The target was the LSU ribosomal protein L7AE from Bacillota.

Target sequence: MQKVYNIIGLAQRAGKVSSGVMAAKSSIIRRKACLLVMSNDIAANNKETLVSLCEKKGIPFVFLGNKYELGNCVGKAYRVAITINDRKMAEKILQVAKGMGDEANSMGVFEWPK

Starting antibody Fv, numbered sequentially along each chain: VH: QVQLQESGPGLVKPSETLSLTCTVSGFSVSEYNWHWVRQAPGKGLEWLGVIFQSGSTNYNTPFTSRLTISVDTSKNQFSLKLSSVTAADTAVYYCARSRYNILDHWGQGTLVTVSS VL: EIVLTQSPDFQSVTPKEKVTITCRASQSVGQQLHWYQQKPDQSPKLLIKHVSILNSGIPSRFSGSGSGTDFTLTINSLEAEDAATYYCQQYLRYPLTFGQGTKLEIK

Folding the sequences together gives this model.
């Protein structure tokens, strides 16, 4: 998990993260998002909205950690949702999570369009 | 409208190969991931495996040596072969569609009995 | 392998009652859990995805909650057509696993 959080931090420093529920929604709608990351403690209504948007737009999503761990990656006290807006970084996050065993099974079934 | 239909022999002799086909309509078989799940009479659901859009597979541990899942895109079908069957393999077999491991559409199921 | 244990195994229920079914995972699955409904002699049907999101066409009397290891399916006002067996399913890790099922029957 720490490796995944470190890559998210790199994406933040590179300006490739939208953090917060509203910023994530905008990023998904505008097709800037390549990956949605949600904390496991995200509220049900926000989860439903974001998942519905991702399904409609064909954007992969994962649940990682808690809101404090996710917020720490992006320099905030807490965040329940962020998007990774760079395809190479999103692919790297999915690859690292898959290589950590079965914890990323949902990420392992997603395949990027060729 | 997505529809899935299992087909194949309802009776298979012990030690032989159980072979089933799932015919897909409403979507291309190449656009989703495809699962087989079975249910022994009076028992719960048991996940057998998945074939991904890439052609890669993942099989439940007890079945890794006996199970083959494959896709025939020209017929819009995917299939299951389970070798060396015993009476313990008697079950209703379901095919199912997924994305993100959500089994959102299921076939009607077909009973396969393994008996002499 | 992640084992899911449902409770109760069986419950006889009266229409209009609130029904609660639980699912406990042998290790944390976070939000990676679905619920399925299987009516007698029918195939399973997706009911709730990702713990709490109702599948399209599912009545609002159904709800789901939980995170980590403890999950709950609630039917707020049972209808006769809700007599079925309910399964939780985790998707955190392969192999995908189901709970043993909870059968609801109408009194």
């Amino acid at each position: 998990m720490q490796k995944v959080y470190n890559i998210i931090g790199l994406a933040q420093r590179a300006g490739k993260v939208s953090s917060g529920v509203m910023a994530a929604k905008s990023s998904i709608i505008r097709r800037k998002a390549c990956l949605l990351v949600m904390s496991n403690d995200i509220a049900a209504n926000n989860k439903e909205t974001l998942v519905s948007l991702c399904e409609k737009k064909g954007i992969p999503f994962v649940f990682l950690g808690n809101k404090y761990e996710l917020g720490n990656c992006v320099g905030k006290a807490y965040r329940v949702a962020i998007t990774i807006n760079d395809r190479k970084m999103a692919e790297k996050i999915l690859q690292v999570a898959k290589g950590m065993g079965d914890e990323a099974n949902s990420m392992g079934v997603f395949e990027w369009p060729k | 409208q997505v529809q899935l239909q299992e087909s194949g022999p309802g009776l298979v002799k012990p030690s032989e190969t159980l072979s089933l086909t799932c015919t897909v309509s409403g979507f291309s078989v190449s656009e989703y991931n495809w699962h087989w799940v079975r249910q022994a009479p009076g028992k719960g659901l048991e996940w057998l495996g998945v074939i991904f859009q890439s052609g890669s597979t993942n099989y439940n541990t007890p079945f890794t040596s006996r199970l083959t899942i494959s896709v025939d895109t020209s017929k819009n079908q995917f299939s299951l072969k389970l070798s060396s069957v015993t009476a313990a393999d008697t079950a209703v077999y379901y095919c199912a569609r997924s994305r993100y491991n959500i089994l959102d559409h299921w076939g009607q199921g077909t009973l396969v009995t393994v008996s002499s | 392998e992640i084992v899911l244990t449902q409770s109760p195994d069986f419950q006889s229920v009266t229409p209009k009652e609130k029904v609660t079914i639980t699912c406990r995972a042998s290790q944390s699955v976070g939000q990676q859990l679905h619920w399925y409904q299987q009516k007698p002699d029918q195939s399973p049907k997706l009911l709730i995805k990702h713990v709490s999101i109702l599948n399209s066409g599912i009545p609002s009397r159904f709800s789901g909650s939980g995170s980590g290891t403890d999950f709950t399916l609630t039917i707020n006002s049972l209808e006769a057509e809700d007599a079925a067996t309910y399964y939780c399913q985790q998707y955190l890790r392969y192999p995908l696993t189901f709970g043993q099922g909870t059968k609801l029957e109408i009194k």

All structures and binding effects were computed, not measured, and may be mistaken.

Following light L92Q, the complex showed essentially unchanged predicted binding relative to the starting design, which served as the reference. In CDR-L3, Leu92 only grazed target Asn105, and glutamine formed no lasting contact. Little was lost or gained in this pose, and the mutation was not kept.

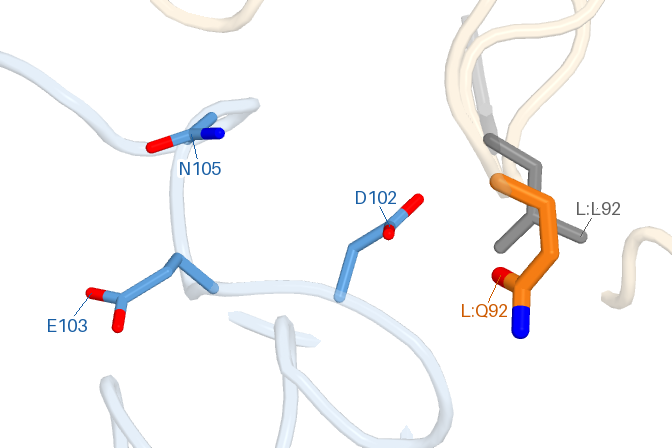
Light L92Q near target Asp102, Glu103 and Asn105, with the old side chain in gray, the new one in orange and target residues in blue. Here and below, any dashes link polar atoms that lie close in one sampled model; only those that persist from model to model count as bonds in the text.

Judged against the reference, the light G30E variant's predicted hold on the target was far looser. Gly30 of CDR-L1 had lightly touched target Asn40, whereas the variant could not be placed reliably. A charged side chain may not have fitted there, or the loop may have needed the flexibility of glycine, which was retained.

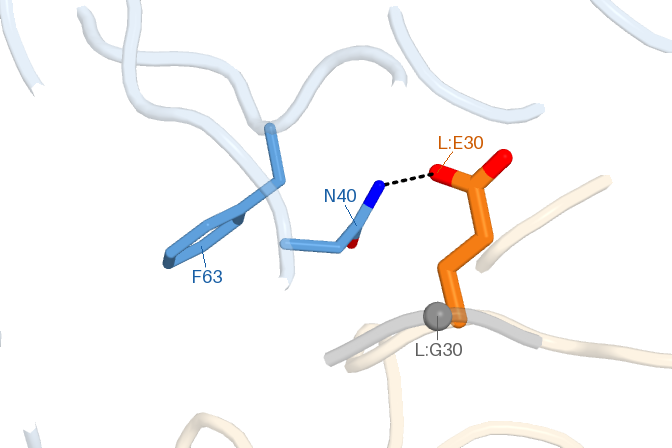
Light G30E with target Asn40 and Phe63.

The binder was next modified through heavy E31D, and its predicted affinity held steady. Neither glutamate nor the shorter aspartate made a persistent target contact from this CDR-H1 position, consistent with a conservative exchange outside the contact surface. The reference was unchanged.

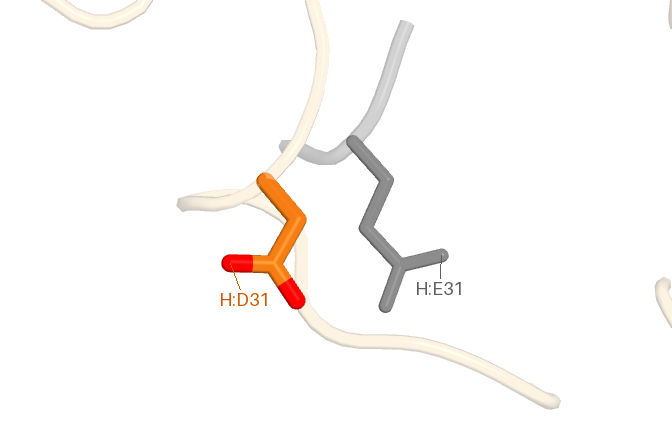
Heavy E31D, with no target residue near enough to be drawn.

Light I53Y was of interest because it was predicted to impair binding severely. In CDR-L2, Ile53 lay against Lys47, Glu48 and Val51 on a target helix, where a compact aliphatic group could meet the valine and the hydrocarbon stems of the charged residues. Tyrosine gave no dependable binding geometry, possibly because its ring was a poor match for that surface. Isoleucine stayed.

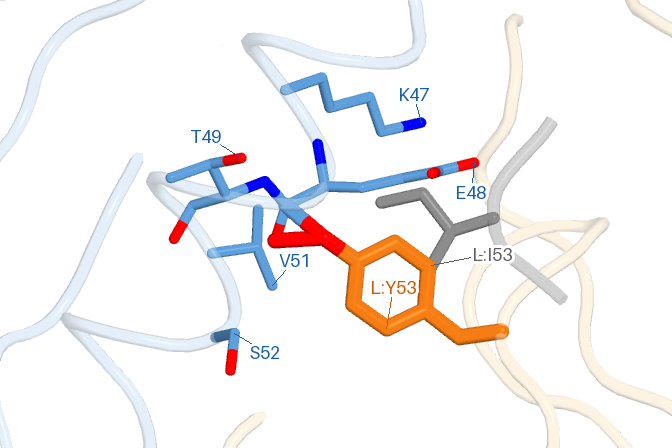
Light I53Y with target Lys47, Glu48, Thr49, Val51 and Ser52.

Following light K49N, the modelled complex showed greatly impaired binding. Although a framework residue, Lys49 formed a salt bridge with Glu55 on the target helix. Asparagine is shorter and uncharged, so loss of that pairing was the likely cause, though the variant's own pose was uncertain. The mutation was dropped.

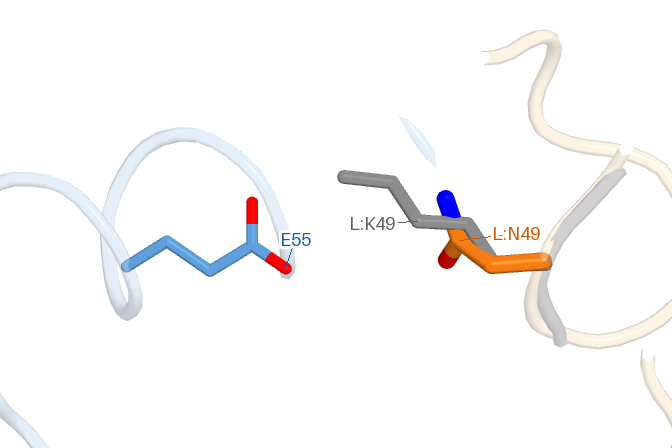
Light K49N beside target Glu55, with the variant laid onto the earlier design's pose.

Compared with the reference, the heavy F52E variant had a firmer predicted hold on the target. Phe52 of CDR-H2 had only brushed target Val109 and Glu111. Glutamate formed a salt bridge with target Lys98 and rested against Val109, while light Tyr94 lost its contact with target Asn105. Exchanging an underused ring for a complementary charge plausibly accounted for the gain. This variant became the reference.

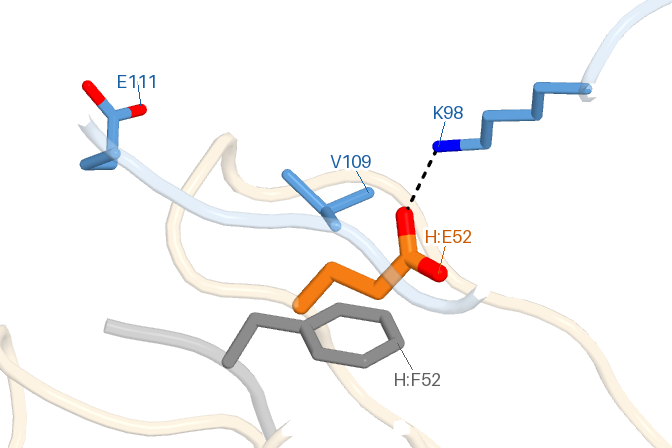
Heavy F52E with target Lys98, Val109 and Glu111.

When the new reference was modified through heavy E31D, its computed affinity stayed level. Heavy Glu31 still had no stable partner, whereas aspartate sat near the like charge of target Glu111, and light Arg93 no longer lay against target Asp102. Neither change appeared to cost much, and glutamate was kept.

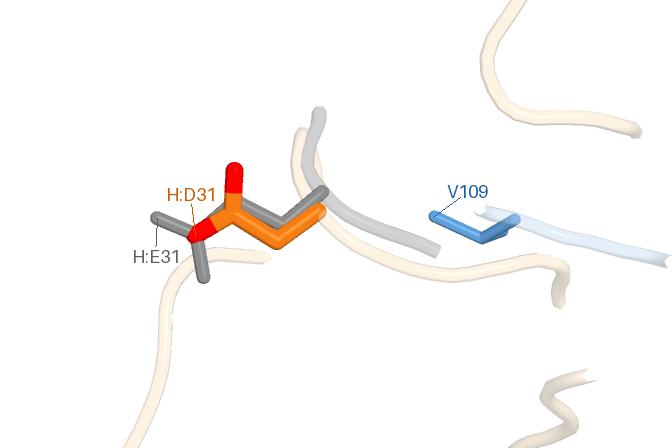
Heavy E31D with target Val109.

Heavy R99N merited attention because it improved predicted binding. Arg99 of CDR-H3 had made no sustained contact, and asparagine only skimmed target Val109. The salt bridge from heavy Glu52 to target Lys98 was lost, as was a backbone hydrogen bond between light Leu92 and target Ser106. The contacts therefore did not explain the improvement. R99N was carried forward with F52E.

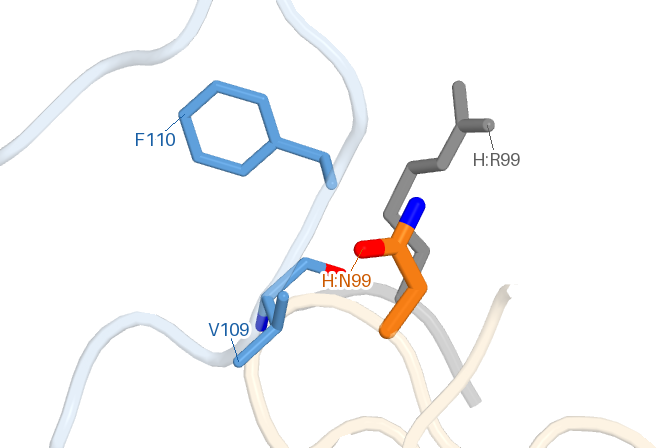
Heavy R99N with target Val109 and Phe110.

Following light I53K, the complex showed much weaker predicted binding. Ile53 had still been seated on target Lys47, Glu48 and Val51, and no reliable pose emerged with lysine. Repulsion from target Lys47 may have contributed, but the similar result with tyrosine suggested a broader preference for a compact, branched, nonpolar side chain. The reference stood.

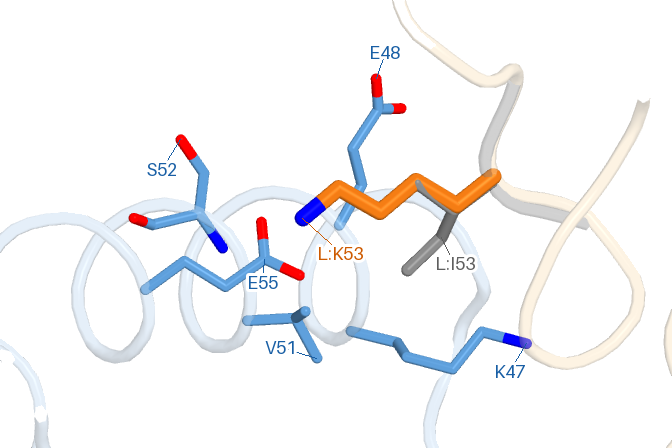
Light I53K, laid onto the earlier design's pose, with target Lys47, Glu48, Val51, Ser52 and Glu55.

Set against the reference, the light Y91N variant was predicted to hold the target more loosely. Tyr91 of CDR-L3 had leaned on target Ser106, whereas asparagine made only glancing contact with target Ala104. Heavy Glu52 regained its salt bridge with target Lys98, but this apparently did not make up for the missing ring beside the target loop. Tyrosine was retained.

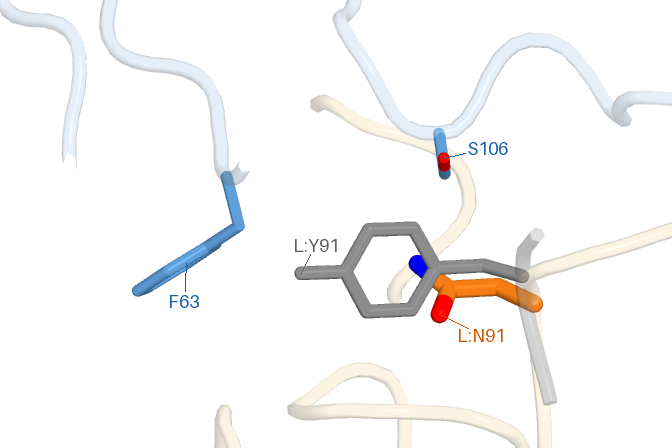
Light Y91N with target Phe63 and Ser106.

The binder was then altered through heavy N33F, and its expected affinity held steady. Asn33 of CDR-H1 had no regular contact in this reference. Phenylalanine settled against target Gly108 and Val109, and the salt bridge between heavy Glu52 and target Lys98 reappeared. Why these additions brought no net benefit was not evident, and the mutation was not adopted.

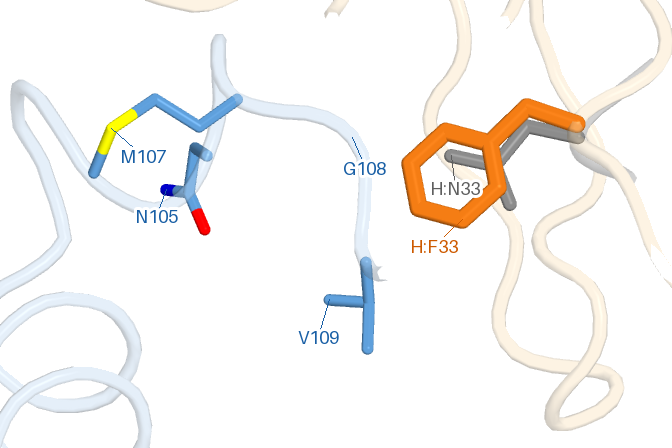
Heavy N33F with target Asn105, Met107, Gly108 and Val109.

Heavy N101V was worth examining because it impaired predicted binding. In CDR-H3, Asn101 had hydrogen-bonded to the backbone of target Asn105. Valine, whose side chain cannot form such a bond, lay against target Met107 and Phe110 instead. The exposed target backbone seemed better served by a small amide than by added hydrophobic contact, and asparagine stayed.

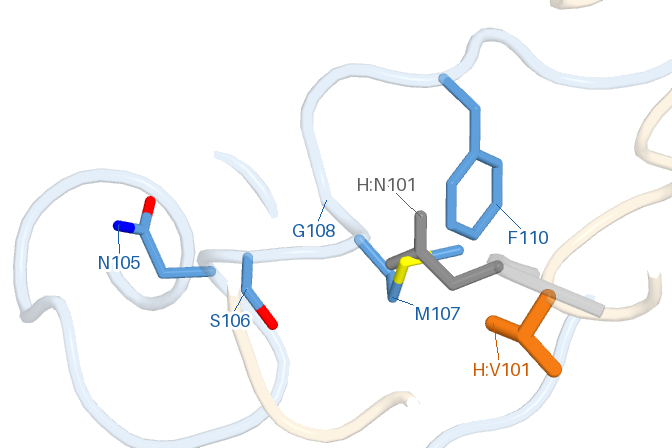
Heavy N101V with target Asn105, Ser106, Met107, Gly108 and Phe110.

Following heavy Y100L, the complex showed reduced predicted binding. Tyr100 of CDR-H3 had packed against target Phe61 and Met107. The leucine variant gave up both contacts and made a hydrogen bond from its backbone to target Glu111. Hydrophobic character alone thus appeared insufficient, perhaps because leucine lacks the reach and flat face of the ring. The mutation was discarded.

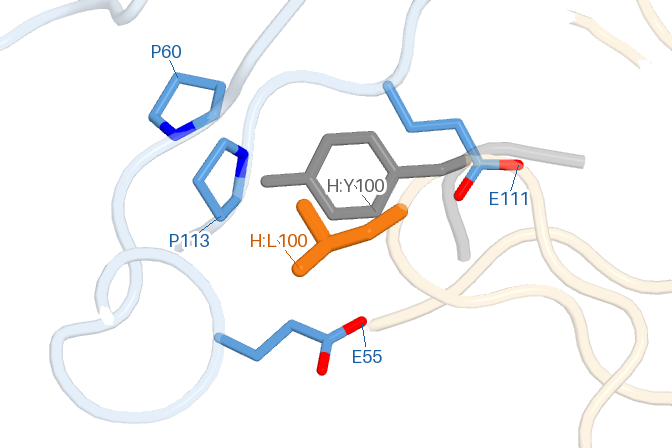
Heavy Y100L with target Glu55, Pro60, Glu111 and Pro113, the old binder being laid onto the new pose.

Judged against the reference, now bearing heavy F52E and R99N, the light L92Q variant's modelled hold was firmer. Leu92 had made only marginal contact with target Ala104 and Ser106, whereas Gln92 formed a backbone-to-backbone hydrogen bond with target Val109. Heavy Glu31 and Tyr32 also came to rest on target Lys114, and heavy Glu52 recovered its salt bridge with target Lys98. Because the new hydrogen bond used main-chain atoms, glutamine probably acted indirectly, by favoring a different arrangement of the target's C-terminal segment. The same mutation had been neutral in the starting design, so its effect appeared to depend on one or both heavy-chain changes. This variant became the reference.

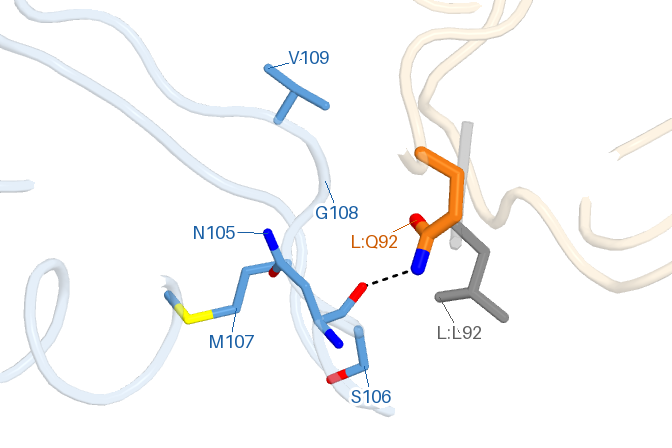
Light L92Q with target Asn105, Ser106, Met107, Gly108 and Val109.

When this binder was modified through heavy N101H, its predicted affinity fell. Asn101 had been hydrogen-bonded to the backbone of target Val109 and, through its own backbone, to target Glu111. Histidine kept only the latter bond and pressed against target Val109, Phe110 and Glu111. Heavy Tyr100 also lost a hydrogen bond to the backbone of target Cys54, and light Arg93 its contact with target Asp102. As with valine, extra packing seemed a poor substitute for a well-placed amide. Asparagine was kept.

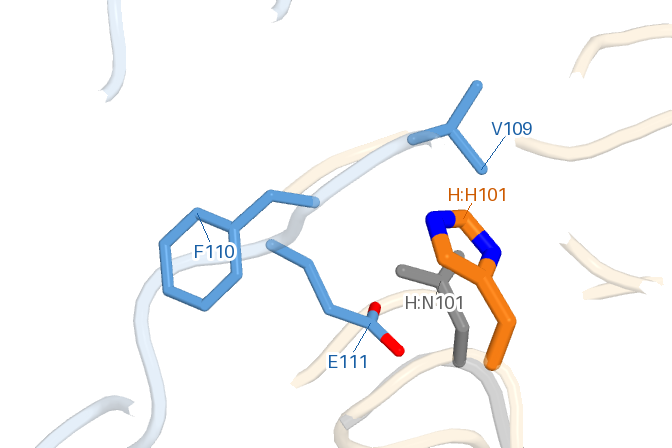
Heavy N101H with target Val109, Phe110 and Glu111.

Heavy N33Y was informative because it weakened computed binding. In this reference, Asn33 both touched and hydrogen-bonded to target Glu111. Tyrosine lay on target Met107 and Gly108 instead. Heavy Asn99 lost its backbone hydrogen bond to target Glu111, and heavy Glu31 and Tyr32 parted from target Lys114. Phenylalanine had been tolerated when Asn33 had no partner, so a ring may have become costly once there was a polar network to disturb, although an effect of the tyrosine hydroxyl could not be excluded. The mutation was not kept.

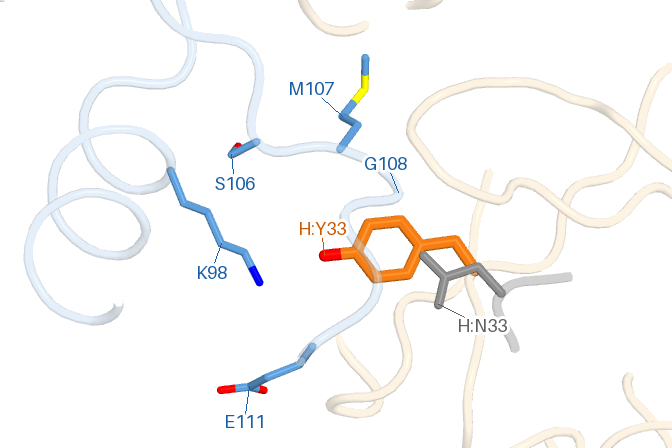
Heavy N33Y with target Lys98, Ser106, Met107, Gly108 and Glu111.

Following light Y91L, the complex showed impaired predicted binding. Tyr91 had shared a backbone-to-backbone hydrogen bond with target Val109, whereas leucine made no lasting contact. The pose shifted, separating heavy Glu31 and Tyr32 from target Lys114 and breaking the hydrogen bond from heavy Asn33 to target Glu111. Together with the asparagine variant, this suggested that the tyrosine side chain helped position CDR-L3 against the target. The reference was retained.

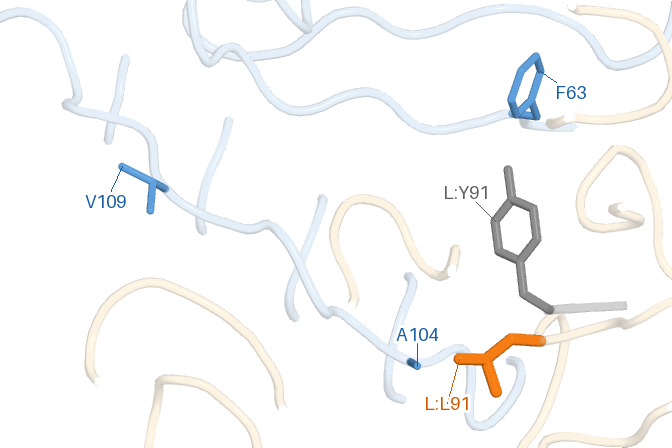
Light Y91L with target Phe63, Ala104 and Val109.

The best design overall combined heavy F52E, heavy R99N and light L92Q. It was predicted to bind far better than the starting design, and its interface was modelled with confidence.

Final sequence: VH: QVQLQESGPGLVKPSETLSLTCTVSGFSVSEYNWHWVRQAPGKGLEWLGVIEQSGSTNYNTPFTSRLTISVDTSKNQFSLKLSSVTAADTAVYYCARSNYNILDHWGQGTLVTVSS VL: EIVLTQSPDFQSVTPKEKVTITCRASQSVGQQLHWYQQKPDQSPKLLIKHVSILNSGIPSRFSGSGSGTDFTLTINSLEAEDAATYYCQQYQRYPLTFGQGTKLEIK

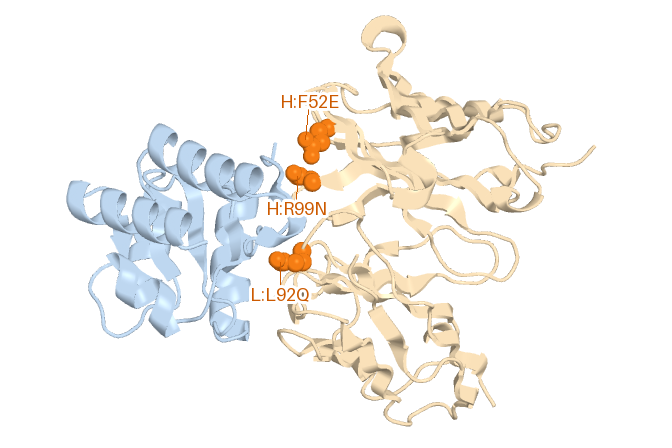
The whole final complex, with the target in pale blue, the binder in pale orange and side chains that differ from the start as orange spheres.

Taken together, the predictions favored a binder that engaged two regions of the target. At the helix bearing Lys47 to Glu55, they favored a compact aliphatic residue at light 53 and a positive charge at light 49 opposite target Glu55. Light Gln31, His50 and Ser52 supplied hydrogen bonds to target Lys47, though these positions were not varied. Beside target Asn40, glycine was strongly preferred to glutamate at light 30.

Along the target's C-terminal segment, the favored interface was largely polar. Light Tyr91 and Gln92 paired with the backbone of target Val109, heavy Asn33 and heavy residues 98 to 101 hydrogen-bonded to target Glu111, and small amides suited heavy 99 and 101. Tyrosine at heavy 100 linked the two regions by contacting target Glu55, Phe61 and Pro113, while an acidic residue at heavy 52 complemented target Lys98. The predictions argued against tyrosine or lysine at light 53, loss of the charge at light 49, smaller nonaromatic residues at light 91 or heavy 100, and trading the hydrogen bonds of heavy Asn33 or Asn101 for additional packing.